# Fitting a minibinder to a halobacterial output domain

A lone tryptophan marks the binding site on this target, a halobacterial output domain-containing protein from Halomicrobium.

Target sequence: MDSDDSTVYMIRGDTGDEWVSPTPAEDVIVESLRSASDLTAAEIDDLGSYVDADELAAVVNGSDEAITFAVEGYDVTVTSDGDVAVE

Starting 94-residue minibinder: SPRSMDEILEEAERELEELGLSRVRMRRARRVIRALRELVREILRSGRLPSEREIRRRAYRIIERISPFQSRRQIDVFADLVDDLIDYLKRRLQ

Every structure and binding effect here comes from computation, not measurement. Each trial makes replacements in the binder and is compared with the current lead, the best design so far. Replacements are discarded unless stated otherwise.

## Trial 1: R57L, Y60S, S67G

Binder Tyr60 rests on target Trp19 and Val20, while Arg57 and Ser67 graze target Glu18 and Ile11, respectively. What happens when all three shrink?

Prediction: The variant scores below the starting design. No reliable binding arrangement emerges, possibly because serine cannot cover the surface that tyrosine does.

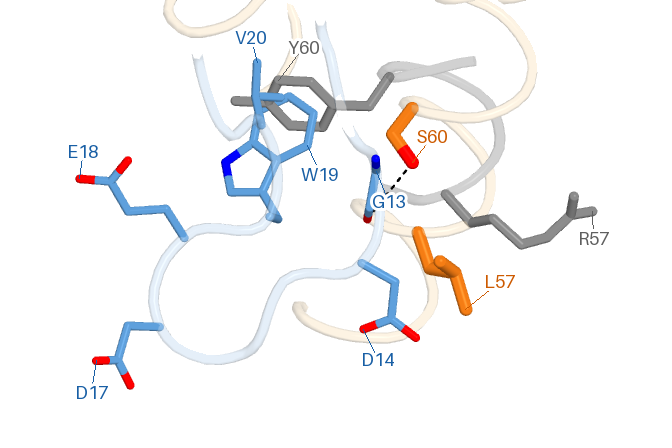
Y60S and R57L near target Glu18, Trp19 and Val20, with old side chains gray, new ones orange and target residues blue. These views use one predicted model apiece and draw its polar contacts as dashes; a bond that most other predictions lack is treated as absent in the text.

## Trial 2: Y60L

What if leucine replaces binder Tyr60 against target Trp19 and Val20?

Prediction: This is expected to help greatly, and the variant becomes the current lead. Leu60 touches target Ile11, Gly13, Glu18 and Trp19, while binder Arg56, Ile63 and Phe78 gain contacts with that tryptophan. Leucine's shape may let the helices settle around it.

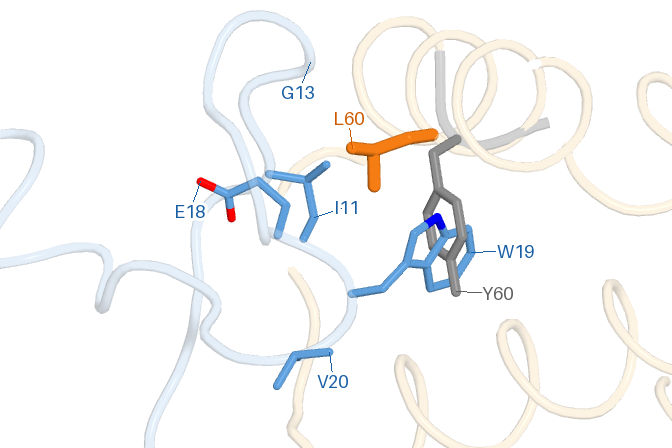
Y60L among target Ile11, Gly13, Glu18 and Trp19.

## Trial 3: P68L, F69L, F78Y

Binder Pro68 shares a backbone hydrogen bond with target Ile11, Phe69 nestles among target Val8, Met10, Ala25 and Val60, and Phe78 meets target Trp19. How do two leucines and a tyrosine fare?

Prediction: They are far inferior by the score. The binder cannot be placed reliably, and this trial alone cannot say which replacement is responsible.

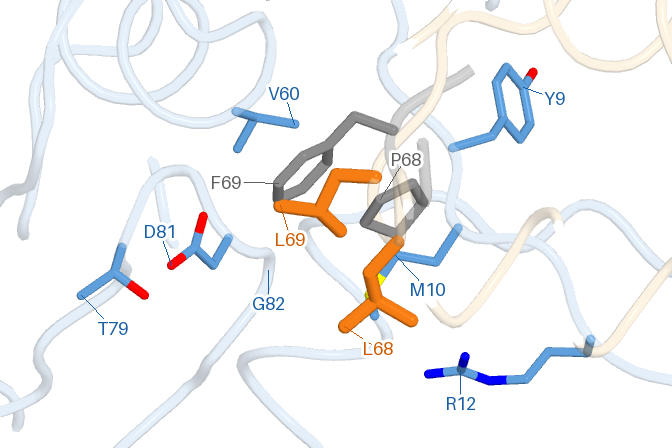
F69L and P68L near target Met10, Val60 and Gly82.

## Trial 4: F69L

What if only binder Phe69 changes, setting leucine against target Val8, Met10, Ala25 and Val60?

Prediction: The replacement is predicted to be strongly deleterious, leaving no dependable complex. Leucine is also hydrophobic, so this patch probably needs the ring's size and flat shape.

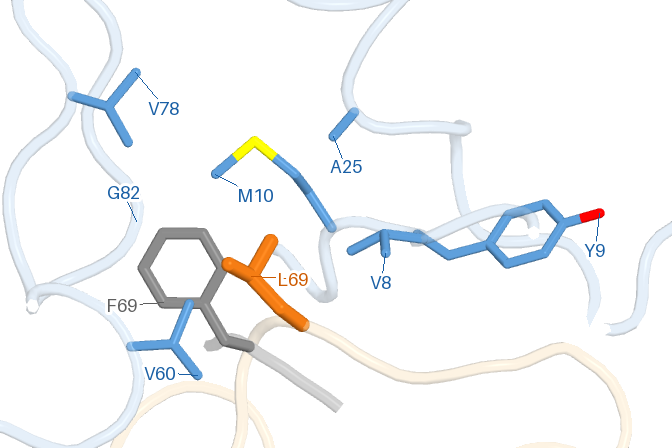
F69L among target Val8, Met10, Ala25 and Val60.

## Trial 5: I8A, R14E, V24F, F78Y

Binder Val24 touches target Gly62, and Phe78 touches target Trp19. Binder Ile8 and Arg14 have no lasting target contact. What comes of replacing all four?

Prediction: The variant scores above the current lead, and all four carry forward. Phe24 spreads across target Asn61, Gly62 and Ser80, while Tyr78 stays on Trp19. The wider coverage is a plausible cause, though not an isolated one.

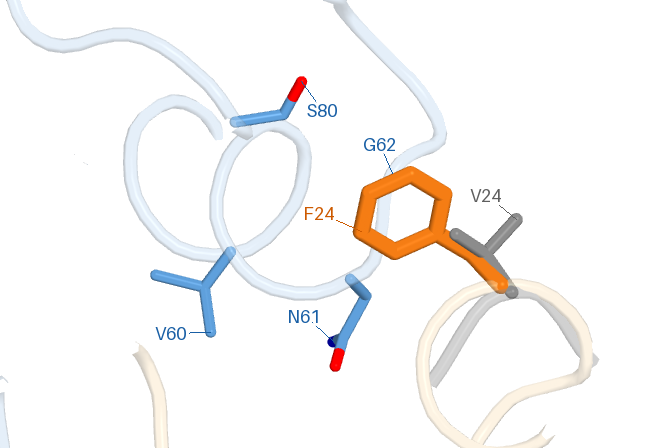
V24F beside target Asn61, Gly62 and Ser80.

## Trial 6: I63L

Binder Ile63 lies against target Ile11 and Trp19. Does switching to its isomer matter?

Prediction: Leucine is expected to hurt. It keeps Trp19 but loses Ile11, and binder Arg25 loses its hydrogen bond to target Asn61. Moving the side-chain branch may shift how the binder sits.

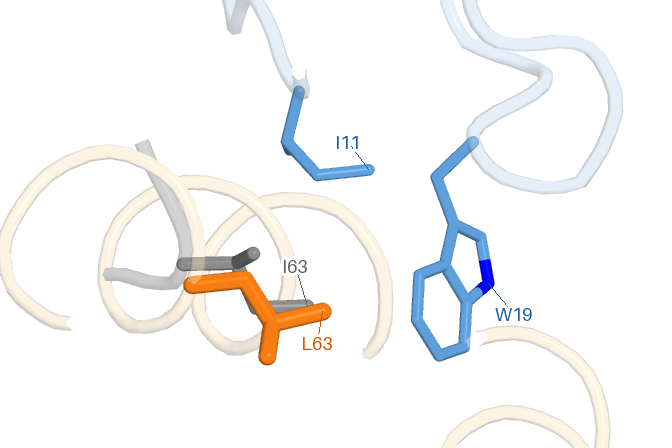
I63L beside target Ile11 and Trp19.

## Trial 7: F24L, L60Q, P68L, R73A

Binder Phe24 covers target Gly62, Leu60 meets target Trp19, Pro68 bonds to target Ile11, and Arg73 forms a salt bridge with target Asp5. What if all four change?

Prediction: The result scores far below the current lead, with no trustworthy placement. Polar glutamine beside the tryptophan and the loss of proline's rigidity are both possible causes.

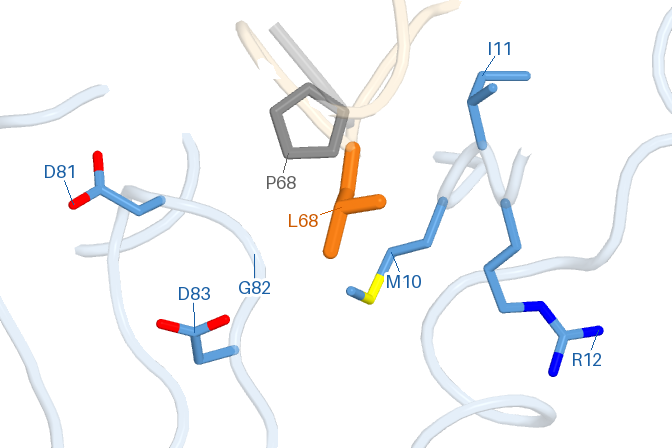
P68L, overlaid on the earlier design's pose, near target Ile11, Asp81 and Gly82.

## Trial 8: L19M, I63L, D83E

Binder Ile63 contacts target Ile11 and Trp19, whereas the binder's own Leu19 and Asp83 have no regular target partner. How does I63L fare in this company?

Prediction: The combination is predicted to be neutral. Leu63 keeps both contacts this time, and binder Arg72 gains a hydrogen bond to the Trp19 backbone. Leucine's effect here seems to depend on context.

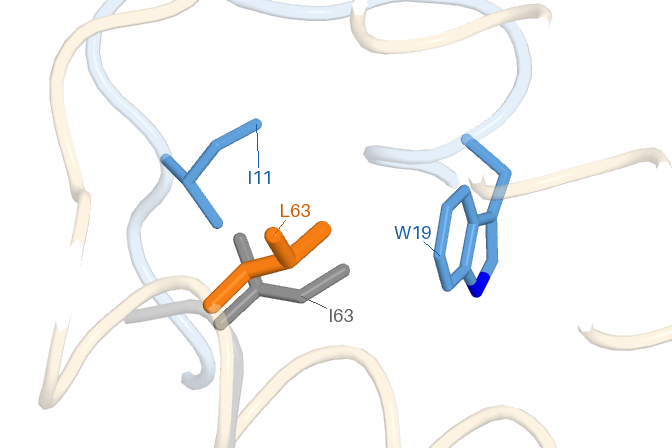
I63L with target Ile11 and Trp19.

## Trial 9: E64R, Q70M, A79R

Binder Glu64 touches target Ile11, Arg12 and Gly13, Gln70 pairs backbones with target Tyr9, and Ala79 meets target Trp19. What do two arginines and a methionine bring?

Prediction: Together they are inferior by the score. Met70 and Arg79 preserve the old contacts, but Arg64 holds only Gly13. Binder Ile63 and Pro68 also lose contacts with Ile11, suggesting a looser fit on that loop.

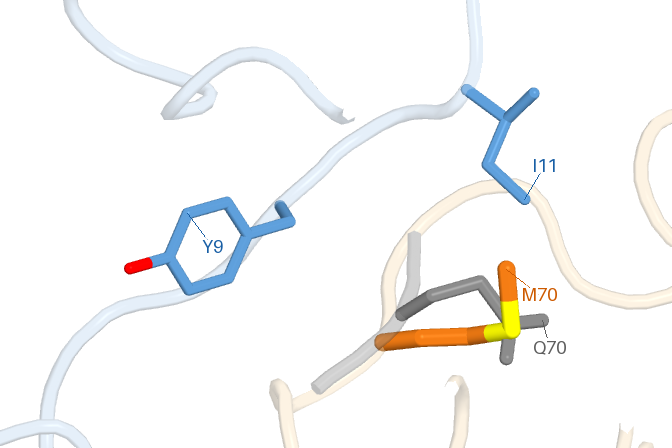
Q70M beside target Tyr9 and Ile11.

## Trial 10: R61S, E64D, Q70L

Binder Arg61 touches target Gly13, while Glu64 and Gln70 both lean on target Ile11. What follows from shortening all three?

Prediction: The variant scores about level with the current lead. Ser61 loses contact, Asp64 forms a salt bridge with target Arg12, and Leu70 retains the backbone bond to target Tyr9. Gains and losses may cancel.

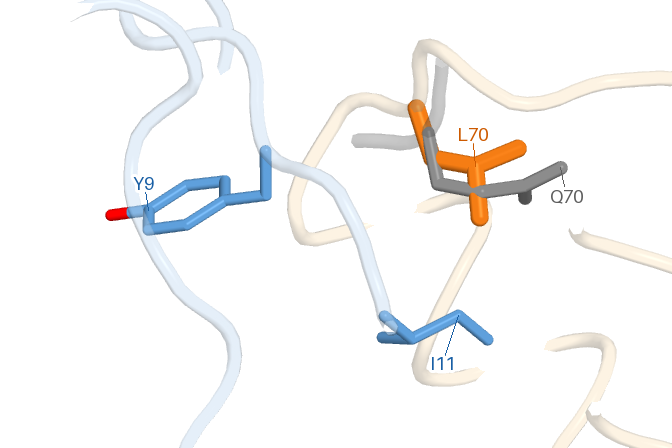
Q70L beside target Tyr9 and Ile11.

## Trial 11: R25Y, R28Y, F69I, R72V

Binder Arg25, Arg28 and Arg72 make polar contacts with target Asn61, Asp81 and the Val20 backbone, respectively, and Phe69 sits against target Met10. How do tyrosines and branched side chains compare?

Prediction: They are expected to hurt badly, and no convincing complex forms. Losing the Phe69 ring could suffice, as in trial 4, though the missing arginines may contribute.

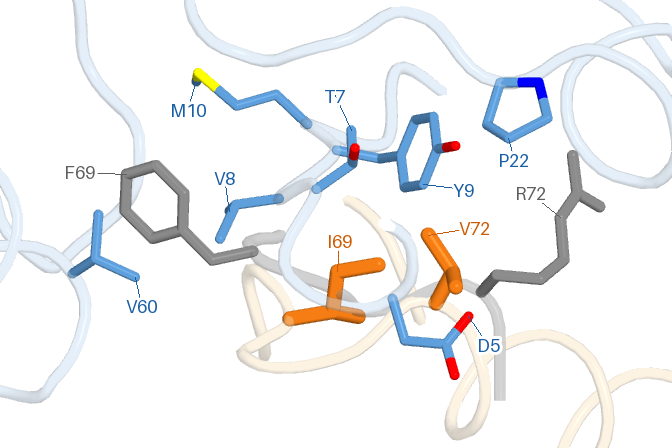
F69I and R72V, overlaid on the earlier design's pose, near target Val8, Met10 and Pro22.

## Trial 12: F24S, R28N, S71L

Binder Phe24 spans target Asn61, Gly62 and Ser80, Arg28 pairs with target Asp81, and Ser71 skims target Thr7 and Tyr9. What does replacing them do?

Prediction: This set is predicted to be highly deleterious. Ser24 reaches only Gly62, Asn28 loses contact, and Leu71 remains peripheral. Reduced packing and the lost salt bridge are likely reasons.

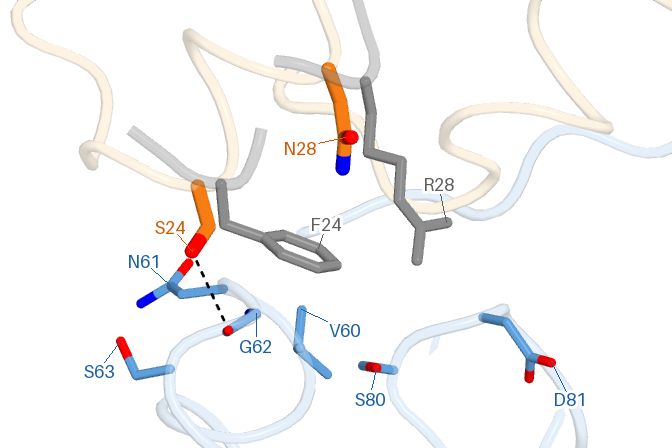
F24S and R28N near target Gly62, Ser80 and Asp81.

## Trial 13: R56K, L60F, E64D

Binder Arg56 and Leu60 contact target Trp19, and Glu64 hydrogen-bonds to the backbone of target Gly13. Is keeping each residue's charge or hydrophobicity enough?

Prediction: The variant scores far below the current lead. Phe60 touches target Ile11 and Trp19, and Asp64 pairs with target Arg12, but Lys56 hardly reaches the tryptophan. Other Ile11 contacts disappear, so shape apparently matters too.

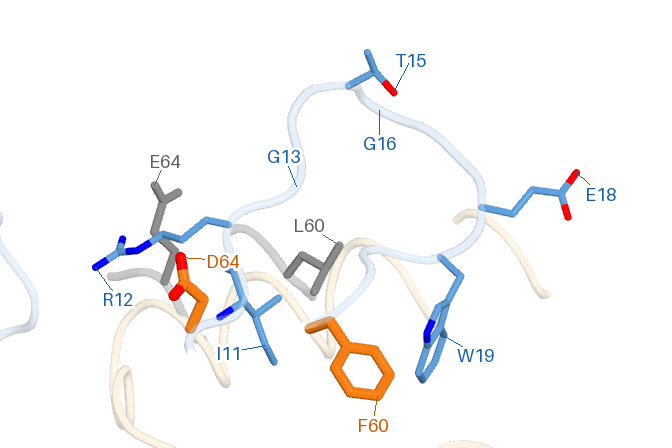
L60F and E64D near target Ile11, Arg12 and Trp19.

## Trial 14: I63L, E64R, Q74E

Binder Ile63 meets target Ile11 and Trp19, Glu64 lies along target Ile11 to Gly13, and Gln74 has no stable target contact. How does this combination fare?

Prediction: It is superior by the score and becomes the current lead. Leu63 touches only Trp19. Arg64 stays against the loop, hydrogen-bonds to the backbone of target Asp81 and forms a salt bridge with target Asp83. Those links, absent in trial 9, may explain the gain, although three replacements arrive together.

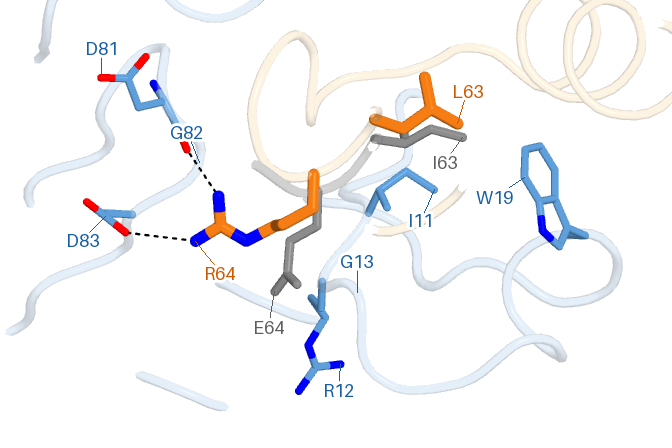
E64R and I63L near target Ile11, Trp19, Asp81 and Asp83.

## Trial 15: F24V, A59E, Q70H

Binder Phe24 now covers target Gly62 and Ser63, Ala59 touches target Trp19, and Gln70 bonds to target Tyr9. What do valine, glutamate and histidine do here?

Prediction: The trio is expected to hurt considerably. His70 keeps its backbone bond, but Val24 loses Ser63 and Glu59 leaves Trp19. A charged group may be poorly suited to packing on the tryptophan.

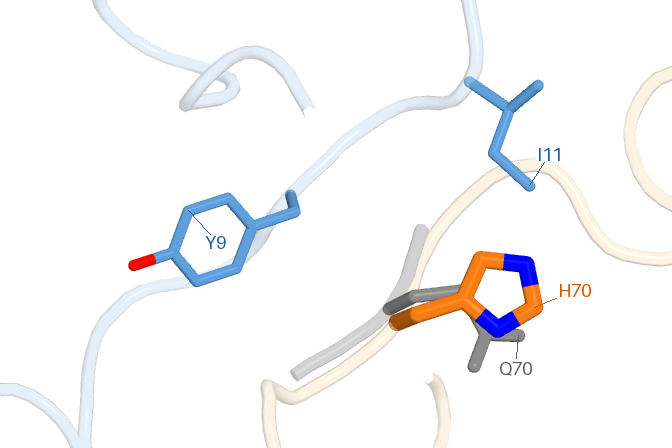
Q70H beside target Tyr9 and Ile11.

## Trial 16: F24Y, A59V, L60V

Binder Ala59 and Leu60 adjoin target Trp19, while Phe24 rests on target Gly62 and Ser63. What about two valines and a tyrosine?

Prediction: By the score, the variant is markedly inferior. Both valines touch Trp19, but Val60 loses target Ile11, Gly13 and Glu18, and Tyr24 loses Ser63. Valine may be too short at position 60, and it generally suits helices less well.

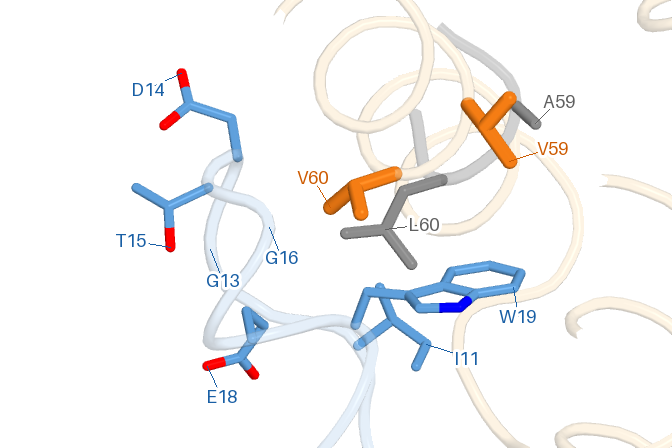
L60V and A59V near target Ile11, Asp14 and Trp19.

## Trial 17: I75P

Binder Ile75 sits in a helix, against target Tyr9, Trp19 and Pro22. What happens with proline there?

Prediction: Proline is predicted to be severely deleterious, leaving the binder's position uncertain. Lacking a backbone amide hydrogen, it probably distorts the helix while also removing hydrophobic bulk.

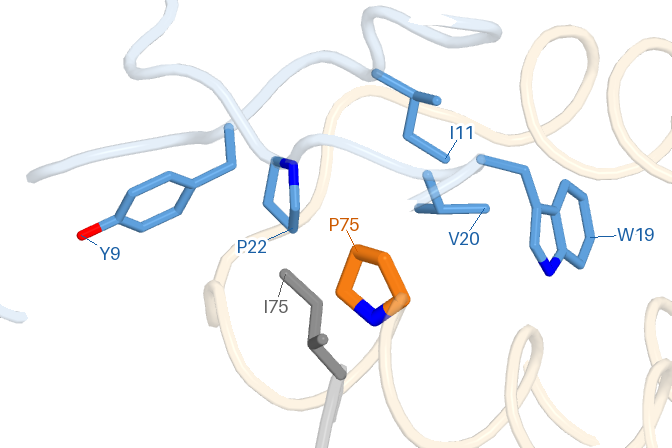
I75P among target Tyr9, Trp19 and Pro22.

## Trial 18: F24H, L60V, I75T

Binder Phe24 meets target Gly62 and Ser63, while Leu60 and Ile75 both touch target Trp19. Can smaller or more polar residues serve?

Prediction: They score far below the current lead and yield no credible complex. Thinner hydrophobic packing is a reasonable guess, with no contacts to confirm it.

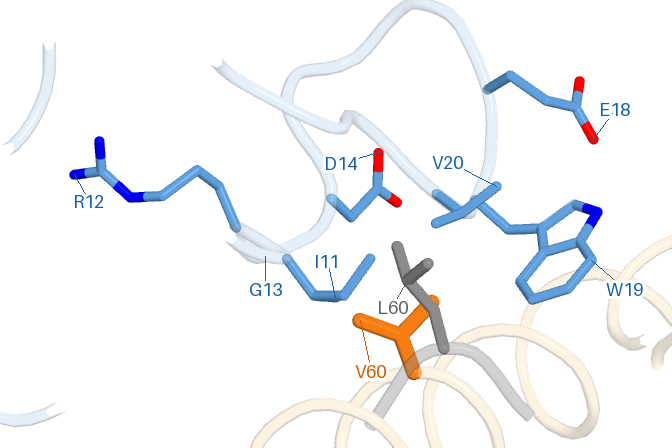
L60V near target Ile11, Glu18 and Trp19.

## Trial 19: F24H, R28T, P68Y, V82M

Binder Phe24, Arg28, Pro68 and Val82 contact target Gly62, Asp81, Ile11 and Trp19, respectively. What results from replacing them together?

Prediction: The set is expected to hurt greatly, and no clear binding mode appears. Losing arginine's charge or reshaping the proline loop could each contribute.

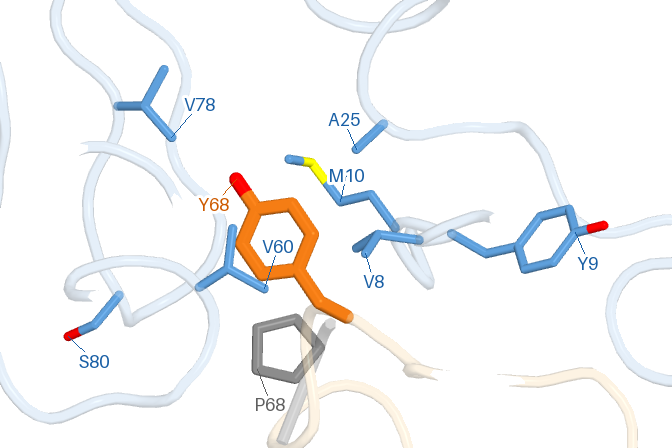
P68Y, overlaid on the earlier design's pose, near target Val8, Met10 and Val60.

## What this target wants from a binder

The best design comes from trial 14 and scores far above the start. It carries I8A, R14E, V24F, Y60L, I63L, E64R, Q74E and F78Y.

Final sequence: SPRSMDEALEEAEEELEELGLSRFRMRRARRVIRALRELVREILRSGRLPSEREIRRRALRILRRISPFQSRREIDVYADLVDDLIDYLKRRLQ

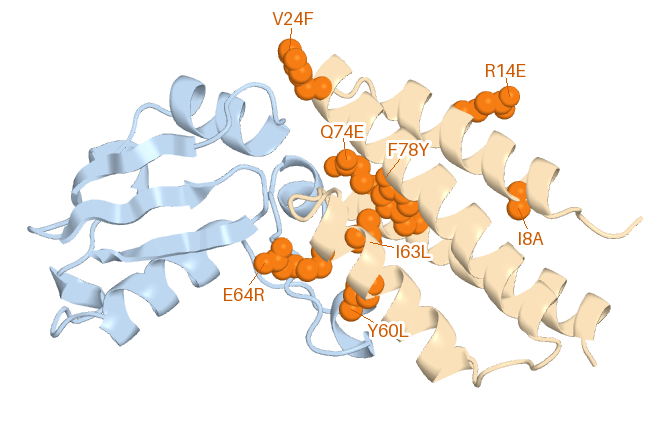
The final complex, with the target pale blue, the binder pale orange and side chains that differ from the start as orange spheres.

The predictions favor close, largely nonpolar packing around target Trp19, supplied by binder Arg56, Ala59, Leu60, Leu63, Ile75, Tyr78, Ala79 and Val82. They also favor binder Phe69 against target Val8, Met10, Ala25 and Val60, flanked by backbone bonds from positions 68 and 70 to target Ile11 and Tyr9. Single replacements give the clearest evidence: leucine over tyrosine at 60, phenylalanine over leucine at 69, and isoleucine over proline at 75.

Grouped replacements more tentatively favor binder Phe24 over target Gly62, and binder Arg28 and Arg64 facing target Asp81 and Asp83. Positions 63 and 64 appear sensitive to accompanying changes. The predictions argue against removing the ring at 69 or placing proline at 75 and, less certainly, against replacing Pro68 or putting polar residues or valine at 59 and 60.